# Reading a minibinder interface on a META domain

The surface covered here belongs to a META domain-containing protein from Psychromonas. It is a stretch of β-strands and neighboring loop, where aromatic rings and threonines lie among lysines. The binder has 68 residues, forming two helices joined by a loop.

Target sequence: MKFIKPILLIFSALSLGACSADMIQNSKIENKAVELSQIQQQWILVSVDKQLIPANIRSKLTISAGAKATGTLGCNHFFGAIKLQNNKFKIDKIASTRKMCTGQGNEIEMIVSTVLGNWSELLVNTDKLTLIGQIHRLEYKITP

Starting binder: SEEELEELFEEYYKEYLKFAKELRKEMKKLDKIDDEEDPEYKKVMDKLWELREKLSKLEEKMEELENQ

A model of the two together, with the target as the first chain:
Amino acid sequence: MKFIKPILLIFSALSLGACSADMIQNSKIENKAVELSQIQQQWILVSVDKQLIPANIRSKLTISAGAKATGTLGCNHFFGAIKLQNNKFKIDKIASTRKMCTGQGNEIEMIVSTVLGNWSELLVNTDKLTLIGQIHRLEYKITP
Amino acid sequence: SEEELEELFEEYYKEYLKFAKELRKEMKKLDKIDDEEDPEYKKVMDKLWELREKLSKLEEKMEELENQ
Repeated sequence: MKFIKPILLIFSALSLGACSADMIQNSKIENKAVELSQIQQQWILVSVDKQLIPANIRSKLTISAGAKATGTLGCNHFFGAIKLQNNKFKIDKIASTRKMCTGQGNEIEMIVSTVLGNWSELLVNTDKLTLIGQIHRLEYKITP
Repeated sequence: SEEELEELFEEYYKEYLKFAKELRKEMKKLDKIDDEEDPEYKKVMDKLWELREKLSKLEEKMEELENQ
């Protein structure tokens, strides 16, 4: 028996349905599976779509034990739970602060939140983390 | 009974709204913190993760009642 009350609001702002981006998945990208422990460090965004971001924008992604993501999108703090499956990466239920960023910060923030909040293909080596989303590509480097 | 399940669902939903409100208040504290090195940052983030866990468990309980 199902409850039919208008409390269908189980789809509250904190509940995120899984959005699949599997149509873009290319089998040629299948390398060894990346484990979460291999990327548990502080990453700083250096480029969007292969263009360097403005130097005054600090966009950080900190990956911690327990599949926790925290950091800054453009100028706003965020946190959320990491999903990592077959080198596909997503941050579930991203919550962030809501201040206005300066310069290109608001645009960078929108792009970063979109890539992080949806499935992307993860490519990683020793000092570089790349997220390839449906429309945009993010490149991170280890925070010095 | 159906009435008992609806009452339990409503109880979980009330708790959900309570913790969601607390999470929003804690997010406002985070808005006042400029960088991650502030000692208050870790305190606020720990609380946010605690609230996220409580909300997630309530979502599971309510989903289970809907599948009864």

Nothing here has been made or tested, so all structures and binding effects are predictions. Each round applies replacements to the parent, the best design so far. Residues are the binder's unless assigned to the target.

## Round 1

Our model estimates that p.Glu36Ile with p.Glu59Gln diminishes binding. In the loop, Glu36 only grazes the target near its Lys60, as does isoleucine. In helix 2, neutral Gln59 gives up glutamate's salt bridge to target Lys93. That loss could contribute, but the two replacements cannot be separated. The parent stays.

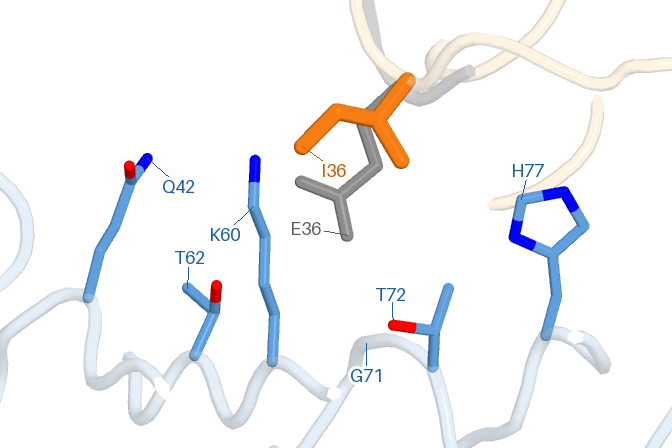
The site of p.Glu36Ile near target Gln42, Lys60 and His77, with the old side chain gray, the new one orange and target residues blue. The close-ups each come from a single predicted structure, whose polar contacts are dashed; the text counts only contacts that most of the models share.

## Round 2

In terms of predicted binding, p.Leu23Tyr with p.Glu37Asp leaves the binder on par with the parent. The larger Tyr23 in helix 1 reaches target Phe79 more fully, while loop position 37 remains unengaged. The pose shifts: Glu36 gains a salt bridge to target Lys60, but Met27 leaves target Phe79 and Ala95, and Glu59 loses its bridge. Gains and losses may cancel, and neither replacement is kept.

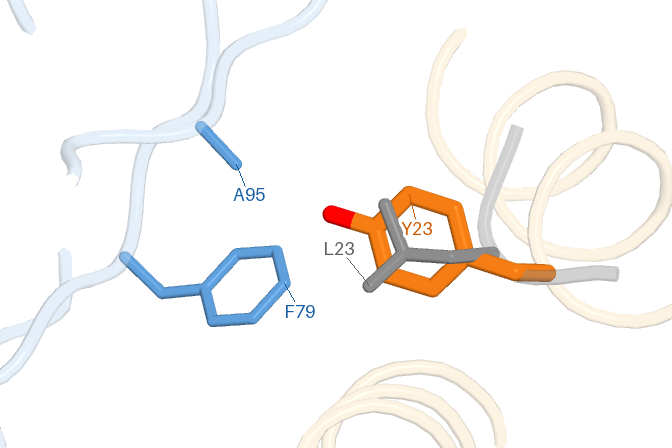
The site of p.Leu23Tyr with target Phe79 and Ala95.

## Round 3

The replacement p.Glu66Ala is expected to leave binding as is. Near the end of helix 2, glutamate and alanine both merely brush target Phe3, so the charge seems dispensable. The parent is unchanged.

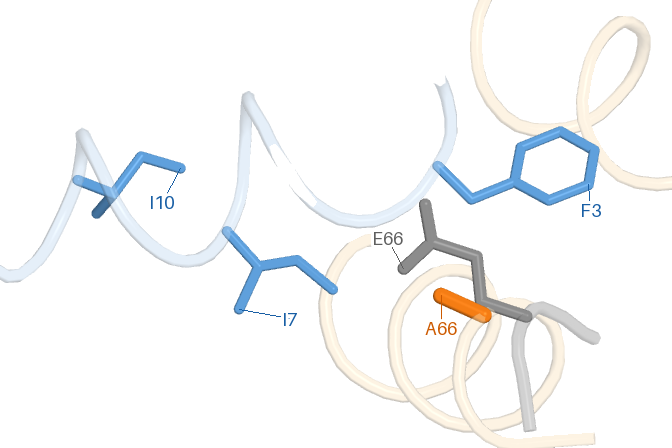
The site of p.Glu66Ala with target Phe3, Ile7 and Ile10.

## Round 4

The forecast for p.Leu30Asn with p.Asp31Glu is a probable severe impairment. In the parent's first helix, Leu30 rests against target His77 and Thr97, and Asp31 also meets that threonine. The variant cannot be placed reliably and is dropped. Polar asparagine may spoil a hydrophobic contact, though the longer glutamate could share the blame.

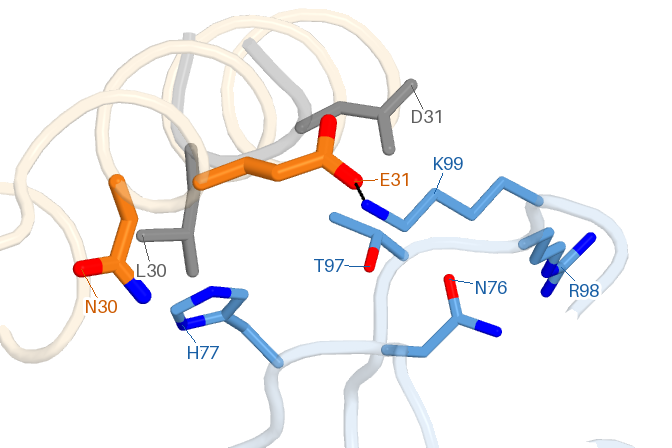
The sites of p.Leu30Asn and p.Asp31Glu with target His77, Thr97 and Lys99.

## Round 5

The replacement p.Tyr41Asn is computed to be neutral for binding. Tyr41 in helix 2 leans on target His77, a contact the smaller asparagine gives up. The binder resettles, losing its Leu30 and Asp31 contacts with target Thr97 but gaining, among others, a salt bridge from Asp31 to target Lys99. Such compensation may mask the ring's contribution. Tyr41 stays.

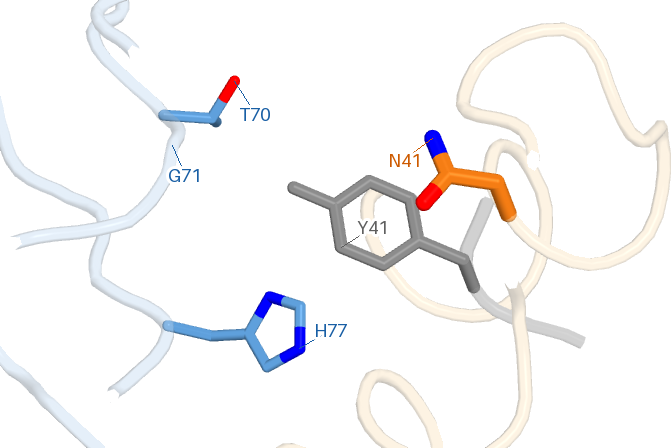
The site of p.Tyr41Asn with target Thr70, Gly71 and His77.

## Round 6

Introducing p.Leu48Tyr and p.Glu66Ala sharply lowers predicted affinity. Leu48 in helix 2 lies against target Phe79, and the variant has no dependable binding arrangement. Since Ala66 alone is tolerated in round 3, suspicion falls on Tyr48, whose rigid ring may crowd the interface. Both replacements are discarded.

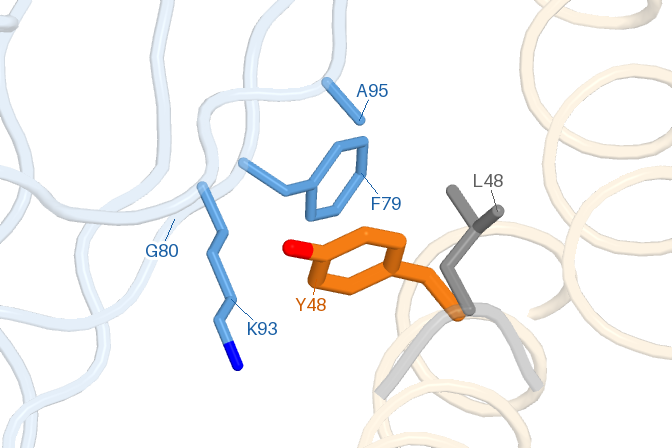
The site of p.Leu48Tyr with target Phe79, Gly80, Lys93 and Ala95.

## Round 7

Our model estimates that p.Phe9Tyr with p.Asp31Ala boosts binding. Both helix 1 positions keep their partners, target Phe3 and Thr97 respectively, and Arg52 adds a hydrogen bond to the backbone of target Asp92. Alanine favors helices and spares the cost of partly burying a charge, which may help, but neither replacement is tested alone. This design becomes the parent.

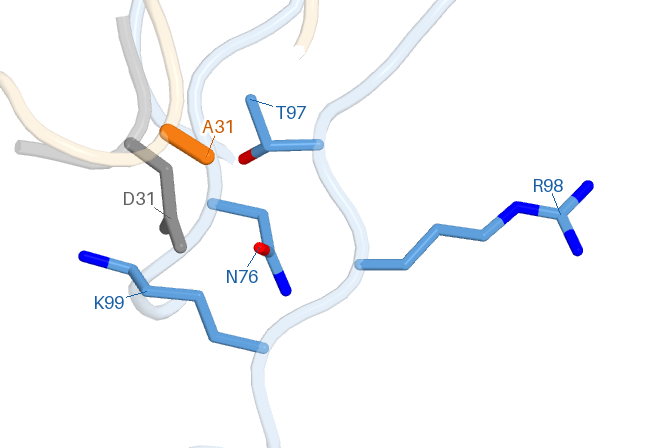
The site of p.Asp31Ala with target Asn76, Thr97, Arg98 and Lys99.

## Round 8

In terms of modelled binding, p.Glu66Asp presumably puts the binder level with the parent. Glu66 here touches target Lys5, whereas the shorter aspartate only skims target Phe3. The lysine contact appears to matter little, and Glu66 remains.

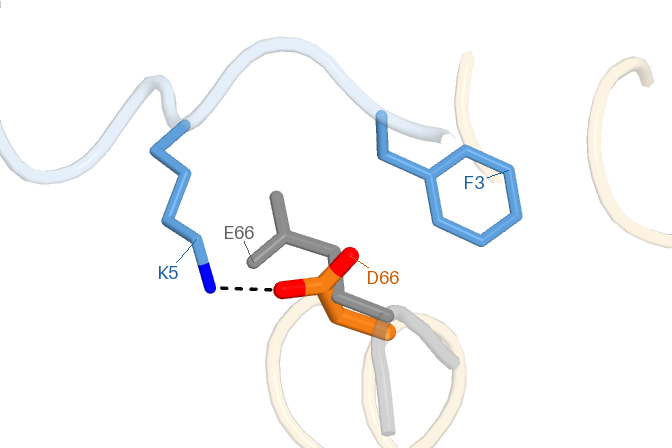
The site of p.Glu66Asp with target Phe3 and Lys5.

## Round 9

The replacement p.Trp49Phe is expected to improve binding. In helix 2, phenylalanine covers the same target residues as tryptophan: Lys68, Thr70, Phe79 and Gly80. Meanwhile, Glu36 gains a hydrogen bond to target Gln42 and a salt bridge to target Lys60, although Arg52 releases target Asp92. The smaller ring may still fill this patch while letting the loop seat better. Phe49 joins Tyr9 and Ala31 in the new parent.

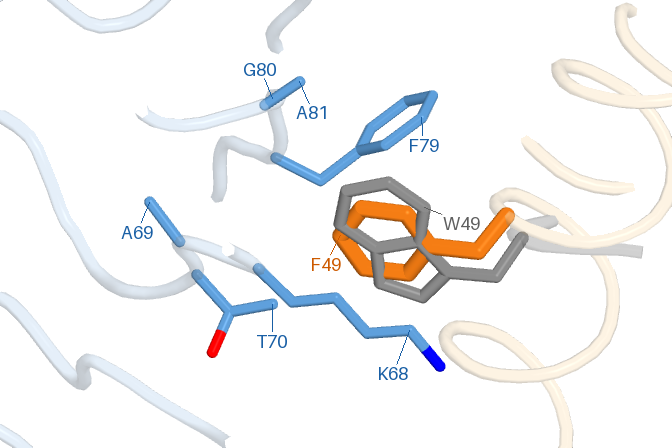
The site of p.Trp49Phe with target Lys68, Thr70, Phe79 and Gly80.

## Round 10

For p.Glu10Asp with p.Glu66Asp, the prediction is a probable wash. Position 10 in helix 1 has no lasting partner with either acid. Asp66 picks up target Phe3, which Glu66 does not hold in this parent, but to no evident benefit. Neither is adopted.

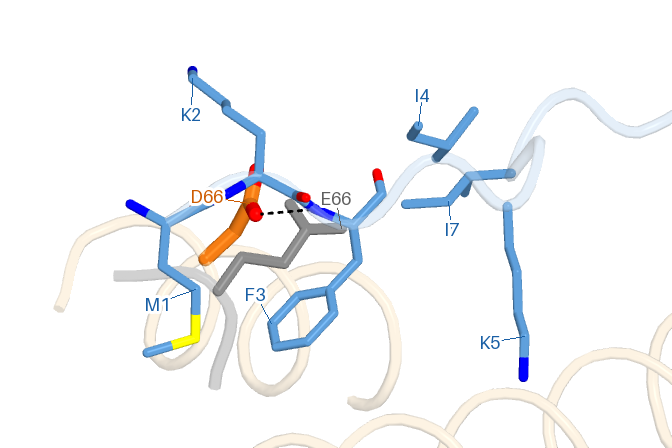
The site of p.Glu66Asp with target residues including Phe3 and Lys5.

## Round 11

Together, p.Met45Leu and p.Glu66Asp are predicted to be neutral for binding. Flexible Met45 in helix 2 spans target Thr70 and Phe79, while branched leucine retains only the threonine. Glu36 also loses its bond to target Gln42, and position 66 stays unengaged. These losses seem tolerable, but the parent stands.

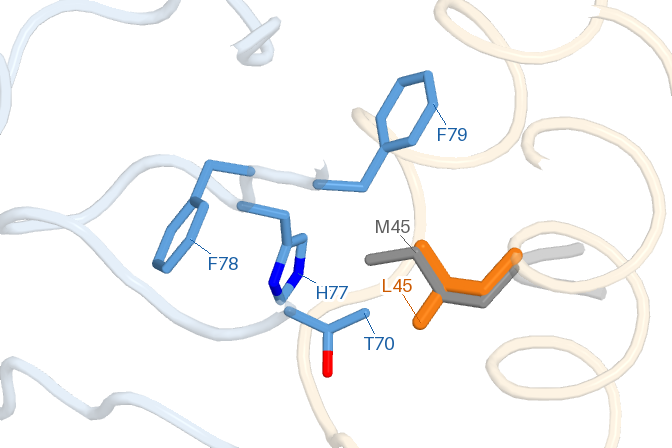
The site of p.Met45Leu with target Thr70, His77 and Phe79.

## Round 12

Introducing p.Glu36Ile and p.Glu63Ala greatly lowers computed affinity. Isoleucine can form neither glutamate's hydrogen bond to target Gln42 nor its salt bridge to target Lys60, and it only grazes the glutamine. Position 63 in helix 2 has no regular partner before or after, making Ile36 the likelier cause. The pair is rejected.

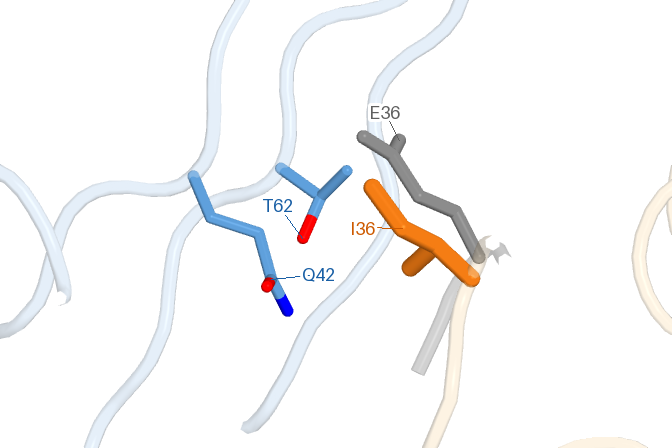
The site of p.Glu36Ile with target Gln42 and Thr62, the old binder overlaid on the new pose.

## Round 13

Our model estimates that p.Glu10Asp with p.Glu36Ile strongly diminishes binding. Asp10 is again unengaged. Ile36 now sits against target Gln42, but nonpolar contact apparently cannot substitute for glutamate's polar interactions. The parent is retained.

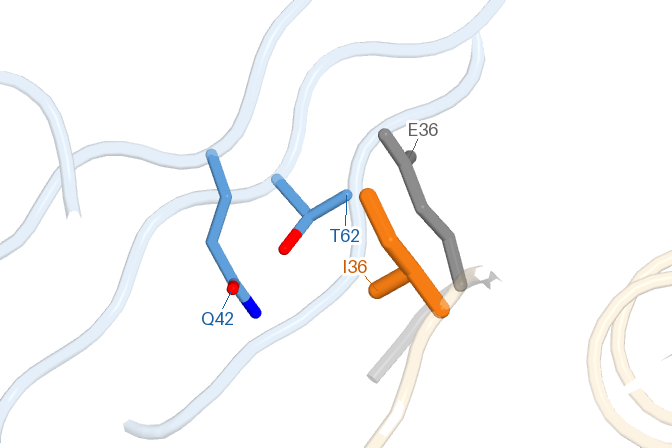
The site of p.Glu36Ile with target Gln42 and Thr62, showing the old binder superposed on the new pose.

## Round 14

In terms of predicted binding, p.Leu23Ala with p.Phe49Val makes the binder far inferior to the parent. Leu23 has only a glancing contact with target Phe79, but Phe49 covers a broad patch. With both shortened, no trustworthy complex emerges. Valine may be too small for that patch and is also a poor helix former, though Ala23 could contribute. Neither is kept.

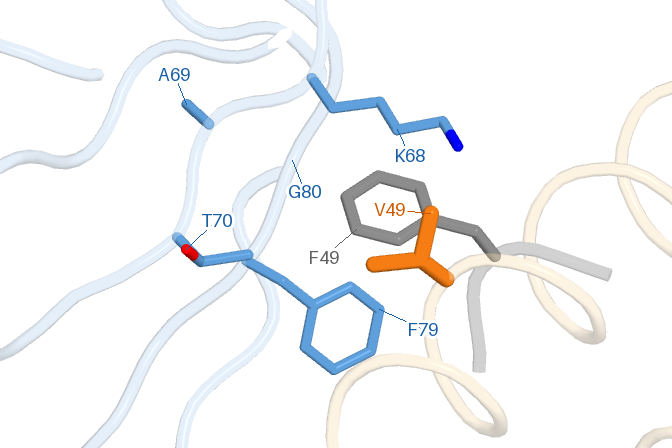
The site of p.Phe49Val with target Lys68, Thr70, Phe79 and Gly80.

## Round 15

The pair p.Tyr9Val and p.Asp34Asn is expected to leave binding unchanged. Tyr9 no longer holds the target in this parent, and neither does valine. Loop position 34 brushes target His77 with or without its charge. The ring at position 9 thus looks dispensable here, although the parent keeps it.

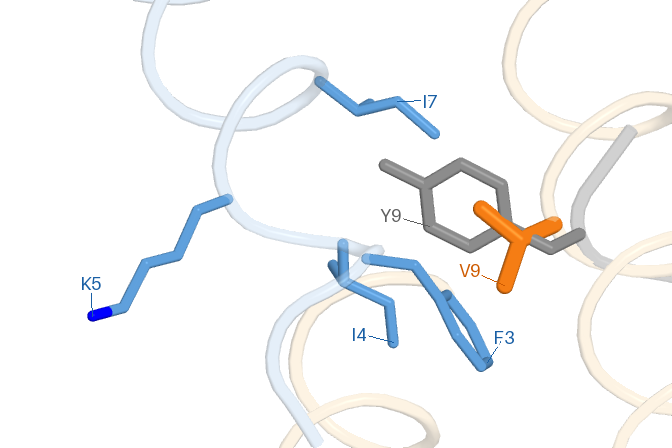
The site of p.Tyr9Val with target Phe3, Ile4, Lys5 and Ile7.

## Round 16

The forecast for p.Ile33Arg is a probable major impairment. This loop position's hydrogen bond to target His77 uses the backbone and survives, but Glu36 loses both target Gln42 and Lys60. A long, positive side chain may unsettle the loop or sit poorly near a lysine-bearing surface. Ile33 stays.

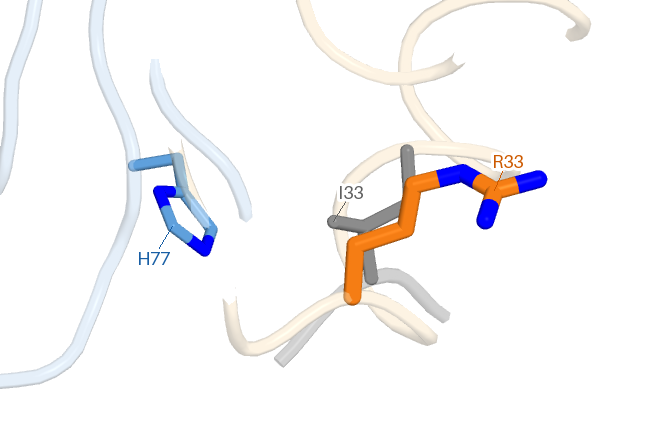
The site of p.Ile33Arg with target His77.

## Round 17

On its own, p.Glu36Ile is predicted to be highly unfavorable for binding. The hydrogen bond to target Gln42 and salt bridge to target Lys60 fade to faint contacts. This replacement is therefore enough to account for rounds 12 and 13, probably because a hydrophobic side chain suits these polar partners poorly. Glu36 is retained.

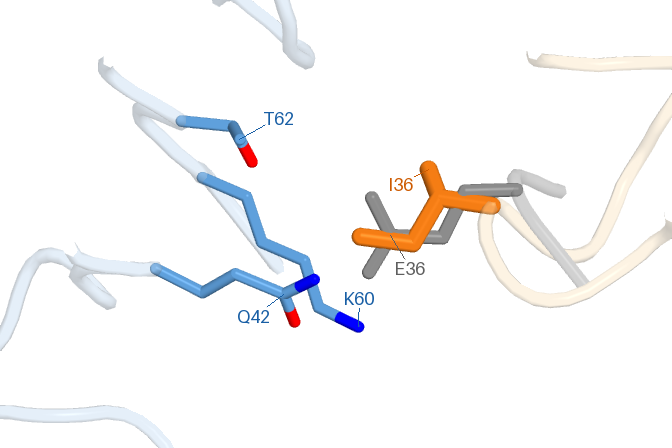
The site of p.Glu36Ile with target Gln42, Lys60 and Thr62.

## Round 18

Introducing p.Leu5Ala and p.Asp35Glu keeps predicted affinity about the same. Position 5 in helix 1 is unengaged either way, and loop position 35 loses a slight contact with target His77. Glu36 also loses both polar interactions, so the contacts do not explain this outcome, and those bonds alone may not explain the cost of Ile36. The parent stays.

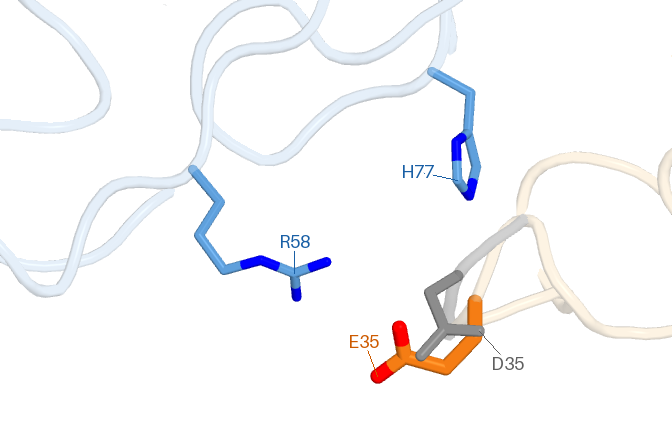
The site of p.Asp35Glu with target Arg58 and His77.

## What the target wants from a binder

The best design comes from round 9 and carries p.Phe9Tyr, p.Asp31Ala and p.Trp49Phe. It is predicted to bind better than the starting binder, with a confidently modelled interface.

Final binder: SEEELEELYEEYYKEYLKFAKELRKEMKKLAKIDDEEDPEYKKVMDKLFELREKLSKLEEKMEELENQ

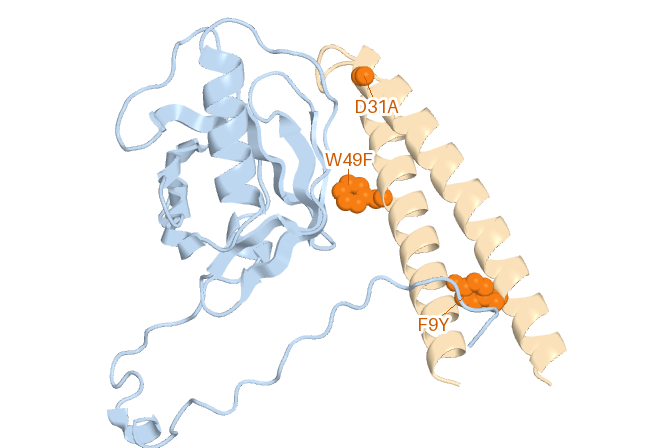
The whole final complex, with the target pale blue, the binder pale orange and side chains that differ from the start as orange spheres.

The predictions favor largely hydrophobic cover around target Phe79, supplied by Met27, Met45, Leu48 and Phe49. Arg52 joins them and hydrogen-bonds to the backbone of target Lys93. Position 49 does best with phenylalanine, and position 45 tolerates leucine. Along target His77 and Thr97, the favored design uses nonpolar Leu30 and small Ala31, with a replaceable Tyr41 nearby.

In the loop, the predictions favor Ile33, whose backbone bonds to target His77, and acidic Glu36 facing target Gln42 and Lys60. Positions 5, 9, 10 and 66, toward the binder's ends, appear permissive.

The clearest things to avoid are isoleucine at 36 and arginine at 33, followed by tyrosine at 48. Asn30 with Glu31, and Ala23 with Val49, are also strongly disfavored, though only as pairs.